Student: What is the target, and where is its site?

Tutor: It is a 2TM domain-containing protein from Microbacteriaceae, possibly just one domain of it. The site is mostly helical and rich in aromatic and aliphatic side chains, and includes a short loop and a few charged residues. All structures and binding outcomes here come from computational prediction, and none is measured experimentally.

Student: Here is the target sequence: MSDQELRDVAKKRLKKQAEFKRYLWTWLGVSVLCSAIWLITSPTEYFWPIWVIFGMGIGALFSGIEAYGKAPTVITDSDIDAEVEKLKGKK

And here is the starting design, a 71-residue minibinder: NPPPEEELEELEELENEEDLKRKLIIIGIQIVFEVIGVAPAIYNALKKGDYKTAIIIIITLAIVIIIQINL

Predicted starting complex, target first:
């Protein structure tokens, strides 16, 4: 029971970390692409790629927090209750 | 007594649904932000009659939006 739940949690974390890596690479690729297109088409004009870079950068920040940060509820009543119930139910 | 596995799965599905809903909201805000910010570049190119540049920027923005949706 607890070994199965630990494996399920680990699979979810690995999935989120993979999603973050994909997002990060995509964000970098899009940033470079948009900047290159601006440079080719109108380097003396309004730098419009900054909006794409910044917008996706915010998304990358949130994705990274989800992948490696603890949830905003690091120690909550639900986390404590789940741990206590697990210990009580064991044996 | 209580069905703890079914209740745990239901709570997990609700948590996943809220996580997806939040991601969709963030993506929507990002797309609106990007369109509003890029629109002046498209408008300026059209005013100058530089349709080649305007089309390139529009296509680039569309591709970025499609990529964001599929992430």
């Amino acid at each position: 029971m607890s070994d199965q739940e630990l494996r399920d949690v680990a699979k979810k974390r690995l999935k989120k970390q993979a999603e973050f890596k994909r997002y990060l690479w995509t964000w970098l690729g899009v940033s470079v692409l948009c900047s290159a297109i601006w440079l080719i088409t109108s380097p003396t004009e309004y730098f419009w790629p900054i909006w794409v870079i910044f917008g996706m950068g915010i998304g990358a920040l949130f994705s990274g927090i989800e992948a490696y940060g603890k949830a905003p509820t690091v120690i909550t009543d639900s986390d404590i209750d789940a741990e206590v119930e697990k210990l009580k139910g064991k044996k | 007594n209580p069905p703890p596995e079914e209740e745990l799965e239901e709570l997990e599905e609700l948590e996943n649904e809220e996580d997806l809903k939040r991601k969709l909201i963030i993506i929507g805000i990002q797309i609106v932000f990007e369109v509003i910010g890029v629109a002046p570049a498209i408008y300026n190119a059209l005013k100058k009659g530089d349709y080649k540049t305007a089309i390139i920027i529009i296509i680039t923005l569309a591709i970025v939006i499609i990529i964001q949706i599929n992430l």

How do they fit together?

Tutor: The binder's first helix runs from the target's Glu66 and Phe62, past Trp51, to the loop holding Glu45 and Tyr46. Its second helix returns along the target's Thr41, Trp48, Ile37 and Val30. Every change is made in the binder, and each candidate is compared with the parent sequence, the best design so far.

Student: What happens with Glu5Asp, Lys48Arg and Thr53Ile?

Tutor: The set is predicted to be neutral, so the parent sequence stays. Binder Arg48 keeps lysine's salt bridge to target Glu45 and also rests against it. Binder Ile53 packs against target Thr41, which threonine only grazed, while position 5 has no stable contact either way.

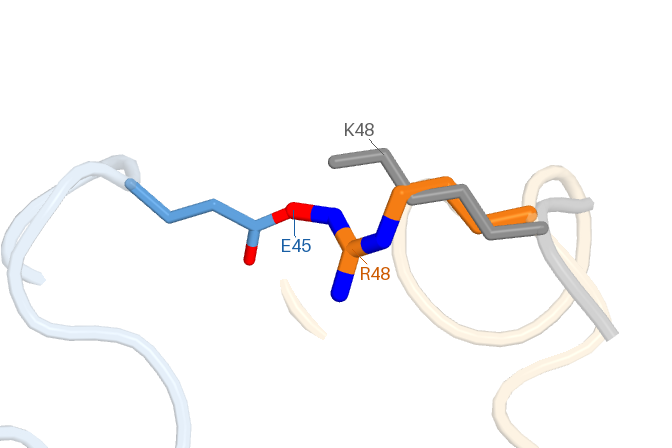
Lys48Arg beside target Glu45, with the old side chain gray, the new one orange and target residues blue. These views use one predicted model apiece and draw its polar contacts as dashes; the discussion ignores those that don't recur across predictions.

Student: And Asp19Glu alone?

Tutor: This is also predicted to be neutral and is not kept. Binder Asp19 sits near the like charge of target Glu66, whereas the longer glutamate forms a salt bridge with target Lys16. The pairing looks attractive but brings no clear gain.

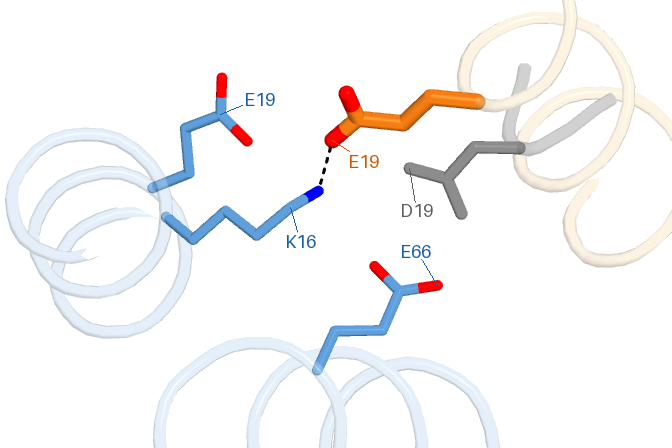
Asp19Glu with target Lys16, Glu19 and Glu66.

Student: How about Glu5Asp, Glu34Phe, Gly37Glu and Ile67Met?

Tutor: These are expected to reduce affinity sharply, and are dropped. The complex cannot be modelled reliably, so the new contacts are unknown. In the parent sequence, binder Glu34 lies against target Val52, and Gly37 makes backbone hydrogen bonds to target Tyr46 and Trp51. A side chain replacing that glycine may crowd a close approach, though the other changes could share the blame.

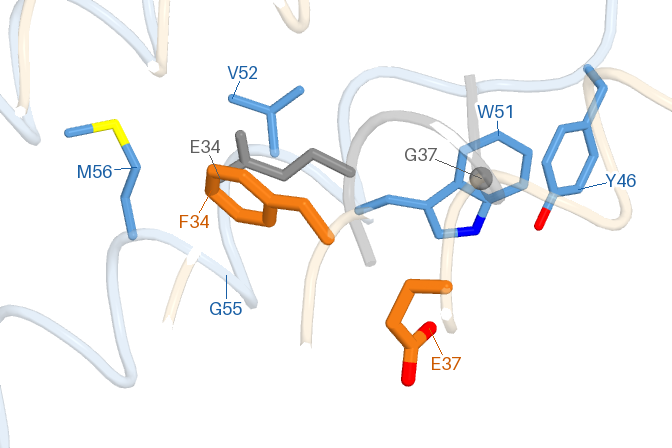
Glu34Phe and Gly37Glu with target Tyr46, Trp51, Val52, Gly55 and Met56.

Student: What do Glu12Lys, Arg22Glu, Phe33Leu and Thr53Ile do?

Tutor: Predicted affinity is about unchanged, and the parent sequence stands. Binder position 22 loses its salt bridge to target Glu66. Leu33 still meets target Trp51 and Phe54 but no longer Gly55, Ile53 again reaches target Thr41, and position 12 has no lasting contact. Neither the bridge nor the phenyl ring seems essential, although gains could mask losses.

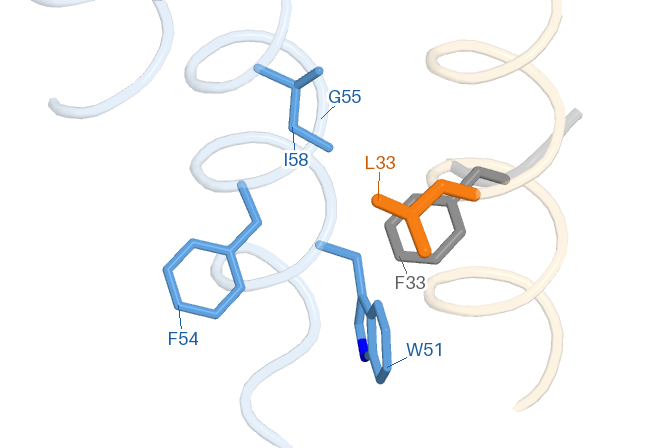
Phe33Leu with target Trp51, Phe54, Gly55 and Ile58.

Student: What about Lys48Ile by itself?

Tutor: The prediction is neutral, so it is left behind. Isoleucine gives up the salt bridge to target Glu45 and finds no replacement. This single change suggests that the bridge contributes little, as is common for ion pairs at an interface's edge.

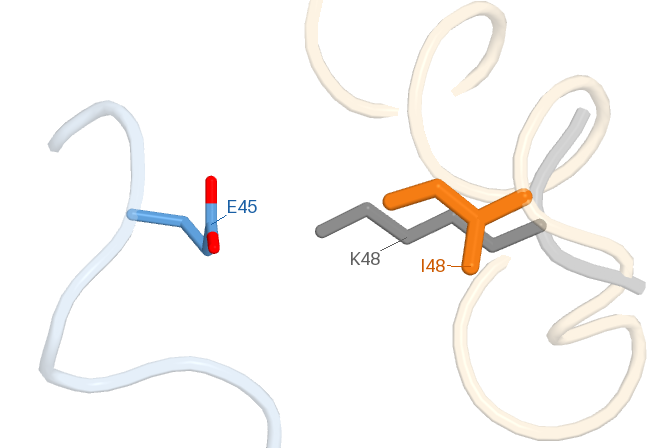
Lys48Ile beside target Glu45.

Student: And Leu8Asn, Arg22Asn, Gly37Phe and Lys48His?

Tutor: That combination is predicted to be deleterious and is discarded. No trustworthy binding arrangement emerges. Binder Leu8 has no stable contact to lose, and other candidates tolerate losing the bridges from positions 22 and 48. Suspicion therefore falls on a bulky ring where Gly37 approaches target Tyr46 and Trp51.

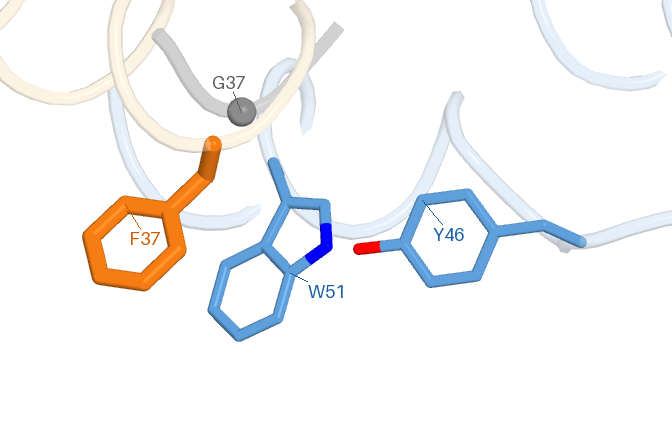
Gly37Phe with target Tyr46 and Trp51.

Student: How does Glu12Asp fare?

Tutor: It is predicted to be neutral and is not adopted. The charge is conserved, and neither side chain holds a contact with the target.

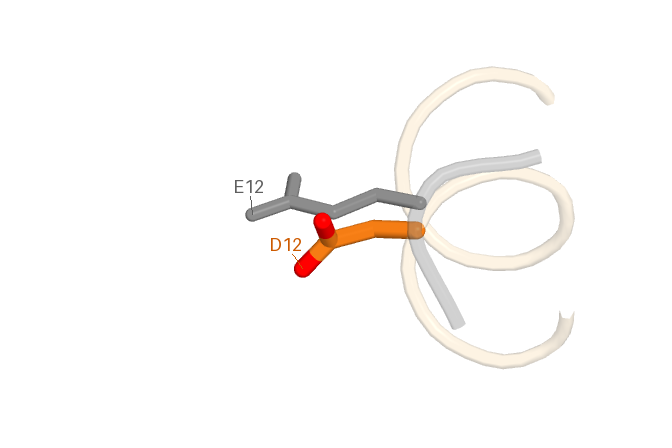
Glu12Asp, with the old binder laid onto the new pose and no target residue near enough to draw.

Student: What of Lys23Glu, Glu34Val, Val38Ile and Leu71Tyr?

Tutor: Together they are expected to reduce affinity, so the parent sequence remains. The binder's placement becomes uncertain. Beforehand, binder Lys23 brushes target Glu19, Glu34 meets Val52, Val38 meets Trp48, and Leu71 lies against Tyr23 and Thr26. Charge repulsion at position 23 or a poorer fit at the others could be responsible, but these cannot be separated.

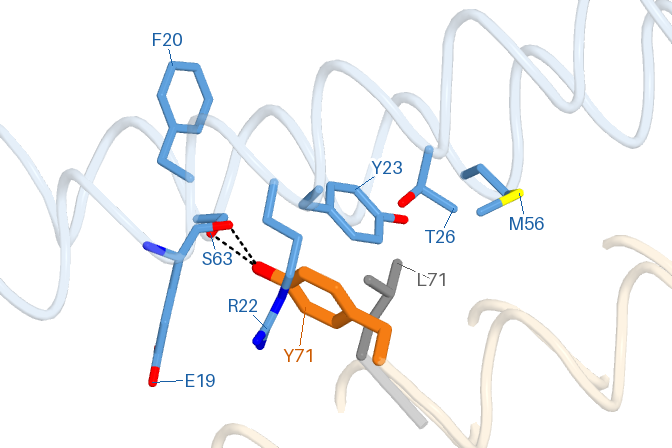
Leu71Tyr with nearby target residues, including Glu19, Tyr23, Thr26 and Met56.

Student: And Leu8Tyr, Glu34Leu, Ile57Trp and Thr60Leu?

Tutor: The net effect is predicted to be neutral, and none is retained. Binder Trp57 keeps target Trp48, reaches Ser42 and Glu45, and hydrogen bonds to Thr41. Binder Leu60 adds target Leu33 and Cys34 to Ile37 and Trp48, Leu34 stays on target Val52, and Tyr8 has no stable partner. Other contacts shift, with gains along the first helix but loss of binder Gly37's bond to target Trp51 and Gln68's contact with target Met56. Larger hydrophobic groups fit here without a clear payoff.

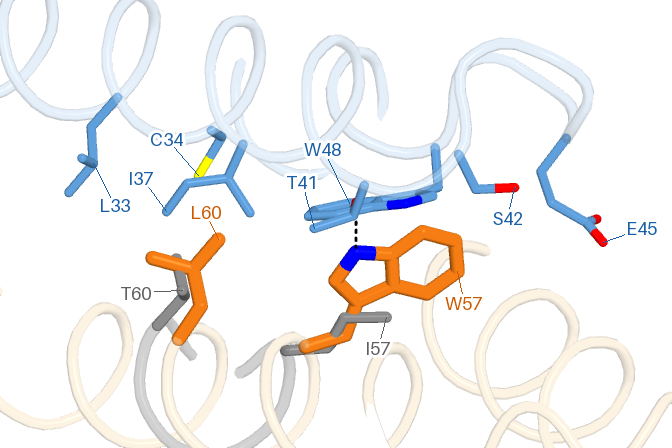
Thr60Leu and Ile57Trp with target Leu33, Cys34, Ile37, Thr41, Ser42, Glu45 and Trp48.

Student: What follows from Asp19Asn, Arg22Thr, Phe33Met and Gly37Phe?

Tutor: Affinity is expected to fall, and the candidate is set aside. There is no dependable model of its contacts. It alters binder residues facing target Glu66 and Phe54, and once more replaces Gly37. Every candidate that replaces this glycine fares poorly, which suggests a lack of room, though it is never changed alone.

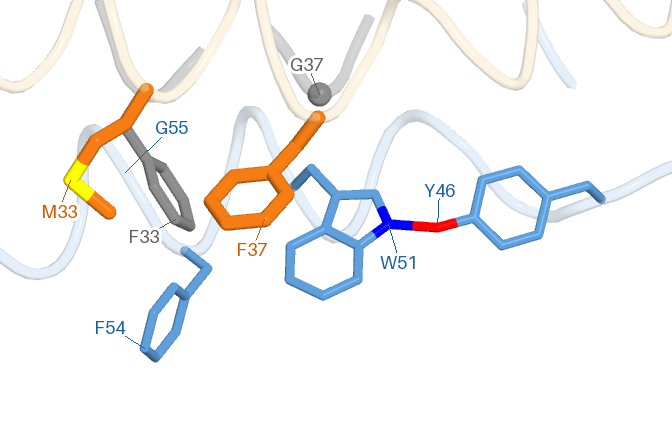
Phe33Met and Gly37Phe with target Tyr46, Trp51, Phe54 and Gly55.

Student: How about Val32Gly, Ile57Lys, Ile58Ser and Ile66Thr?

Tutor: They are predicted to be deleterious and are not kept. The docking is too uncertain to interpret. Of these binder residues, only Ile57 has a steady partner in the parent sequence, target Trp48. Lysine may suit that ring poorly, while glycine and the polar substitutions may weaken the binder's own helices.

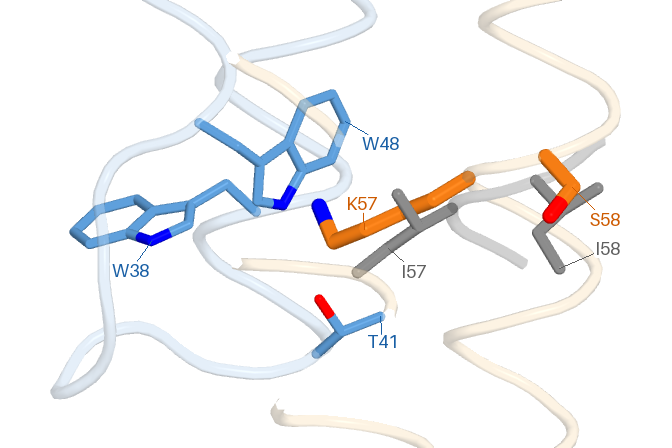
Ile58Ser and Ile57Lys, laid onto the earlier design's pose, with target Trp38, Thr41 and Trp48.

Student: And Asp19Glu, Phe33Ile, Glu34Gln and Ile36Ala?

Tutor: This set is expected to enhance affinity and becomes the parent sequence. Binder Gln34 keeps the contact with target Val52, adds a hydrogen bond to its backbone, and packs against Gly55. Binder Glu19 pairs with target Lys16, though it remains near Glu66. Of phenylalanine's target partners, Ile33 keeps only Phe54. Ala36 has no stable contact, and binder Gly37 loses its bond to target Trp51.

Student: Which change matters most?

Tutor: That is unresolved, although Asp19Glu alone is predicted to be neutral. Gln34 is plausible, because its amide can donate a hydrogen bond that charged glutamate cannot, and it removes a charge from greasy surroundings.

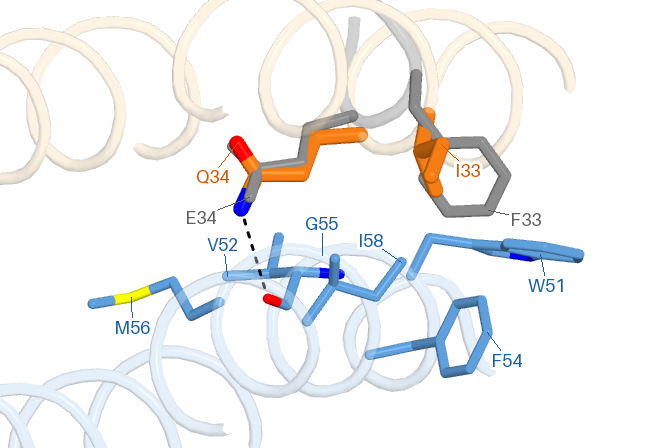
Glu34Gln and Phe33Ile with target Trp51, Val52, Phe54, Gly55, Met56 and Ile58.

Student: What does Ile55Lys do to this parent sequence?

Tutor: Its predicted effect is neutral, so it is not carried forward. Neither residue engages the target, and binder Ile67 loses contact with target Val30 at no evident cost.

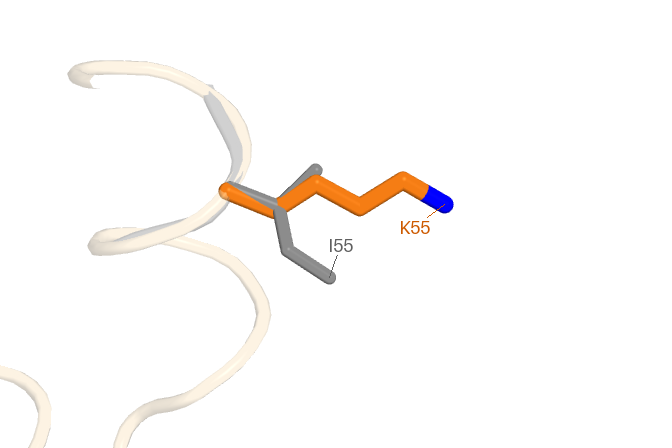
Ile55Lys, with no target residue close enough to draw.

Student: And Glu17Leu, Ile27Leu and Val32Tyr?

Tutor: They are predicted to be beneficial, and all enter the parent sequence. None touches the target steadily before or after, so contacts do not explain the gain. Leucine favors helices, which might steady the binder, but that is conjecture.

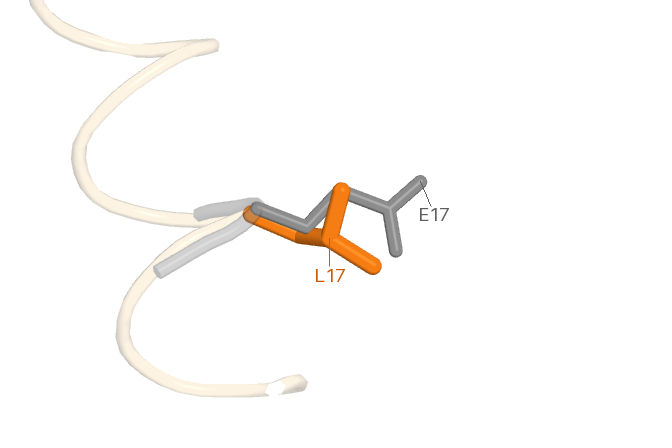
Glu17Leu, with no target residue within drawing range.

Student: What about Asn1Gly?

Tutor: It is expected to enhance affinity and joins the parent sequence. The gain belongs to this change alone, yet the interface offers no explanation, since the binder's first residue has no stable target contact in either form.

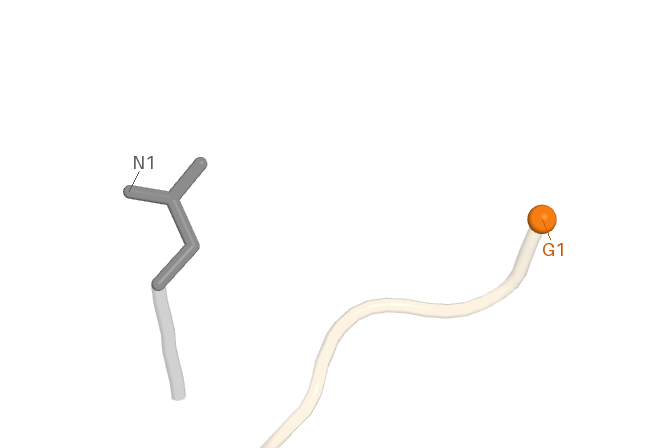
Asn1Gly, with the old binder laid onto the new pose and no target residue close enough to show.

Student: And Lys52Glu?

Tutor: The reversal is predicted to be neutral, and lysine stays. This position on the binder's second helix has no steady target partner with either charge.

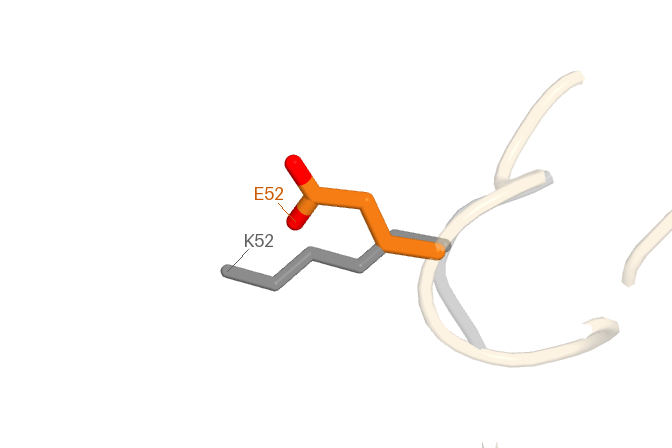
Lys52Glu, with no target residue near enough to draw.

Student: How do Ile25Lys, Leu46Ile and Ile58Ala fare?

Tutor: Little change in affinity is expected, so the parent sequence holds. None of these positions engages the target, though binder Ile33 now touches target Trp51. Position 58 apparently tolerates a small side chain.

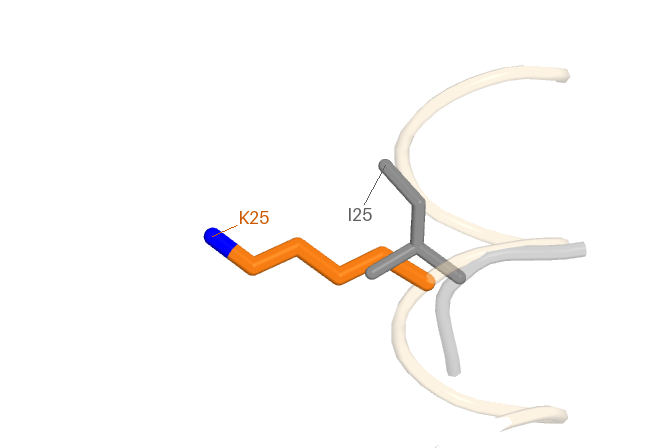
Ile25Lys, with no target residue close enough to show.

Student: What about Glu5Pro, Leu46Ile and Lys52Glu?

Tutor: These are predicted to be neutral and are not adopted. All lack stable target contacts before and after. Proline can disrupt a helix, but is probably tolerated so near the start of one.

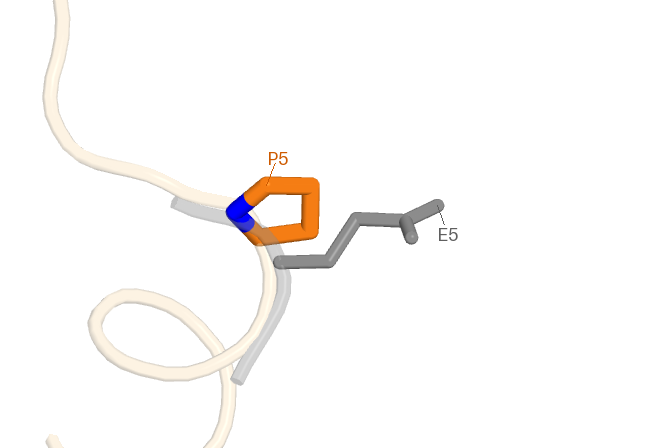
Glu5Pro, with the old binder laid onto the new pose and no target residue within drawing range.

Student: And Asn16Asp, Leu24Arg, Ile57Lys and Ile58Ala?

Tutor: The combination is predicted to be strongly deleterious and is rejected. Binder Lys57 still lies against target Trp48 and even gains a salt bridge to Glu45, while the other positions have no steady contacts, so contacts alone do not explain the drop. Both candidates carrying Lys57 fare poorly whereas tryptophan is tolerated, hinting that a charge is unwelcome there. The new charges at binder positions 16 and 24 could also contribute.

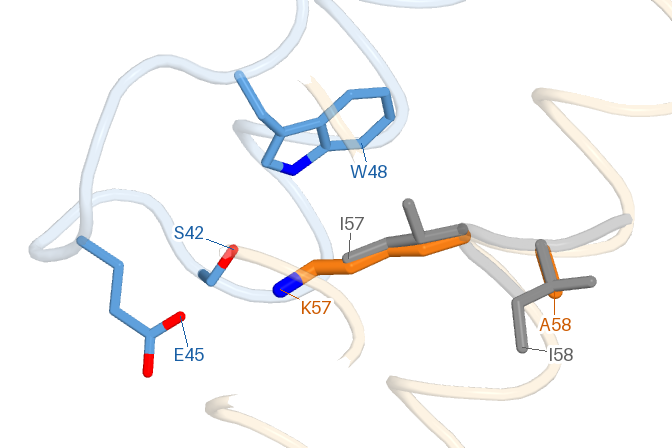
Ile57Lys and Ile58Ala with target Ser42, Glu45 and Trp48.

Student: Which design is best overall?

Tutor: The one carrying Asn1Gly, Glu17Leu, Asp19Glu, Ile27Leu, Val32Tyr, Phe33Ile, Glu34Gln and Ile36Ala. It is predicted to be far better than the start, with a confidently modelled interface. Its sequence is: GPPPEEELEELEELENLEELKRKLIILGIQIYIQVAGVAPAIYNALKKGDYKTAIIIIITLAIVIIIQINL

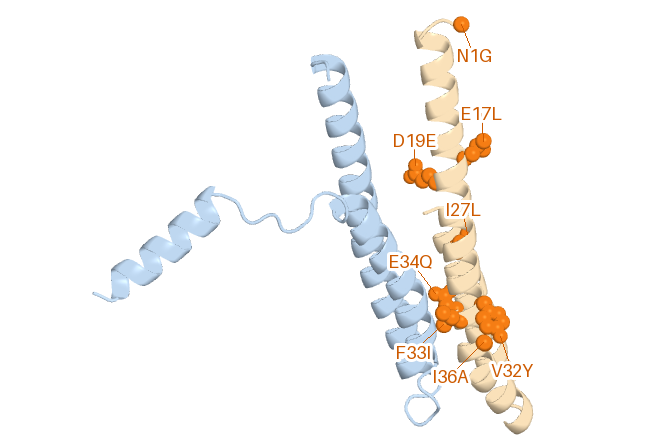
The final complex, with the target pale blue, the binder pale orange and side chains that differ from the start as orange spheres.

Student: So what does this target want from a binder?

Tutor: The predictions favor a largely hydrophobic face. Binder Val38, Ala41, Ile57 and Thr60 surround target Trp48, while binder Ile26 and Ile33 meet target Phe62 and Phe54. Further along, binder Val64 covers target Val30 and Val52, and Leu71 meets target Tyr23 and Thr26.

Within that face, they favor glycine at binder position 37, close to target Tyr46, and an uncharged hydrophobic residue at 57. The best design also has glutamines at 30 and 34, hydrogen bonding to target Tyr23 and the backbone of Val52. Salt bridges from binder positions 19, 22 and 48 seem secondary, and extra bulk at 57 and 60 brings no clear gain. The predictions argue against replacing Gly37 with a large side chain or putting lysine at 57, though both warnings rest on candidates with several changes.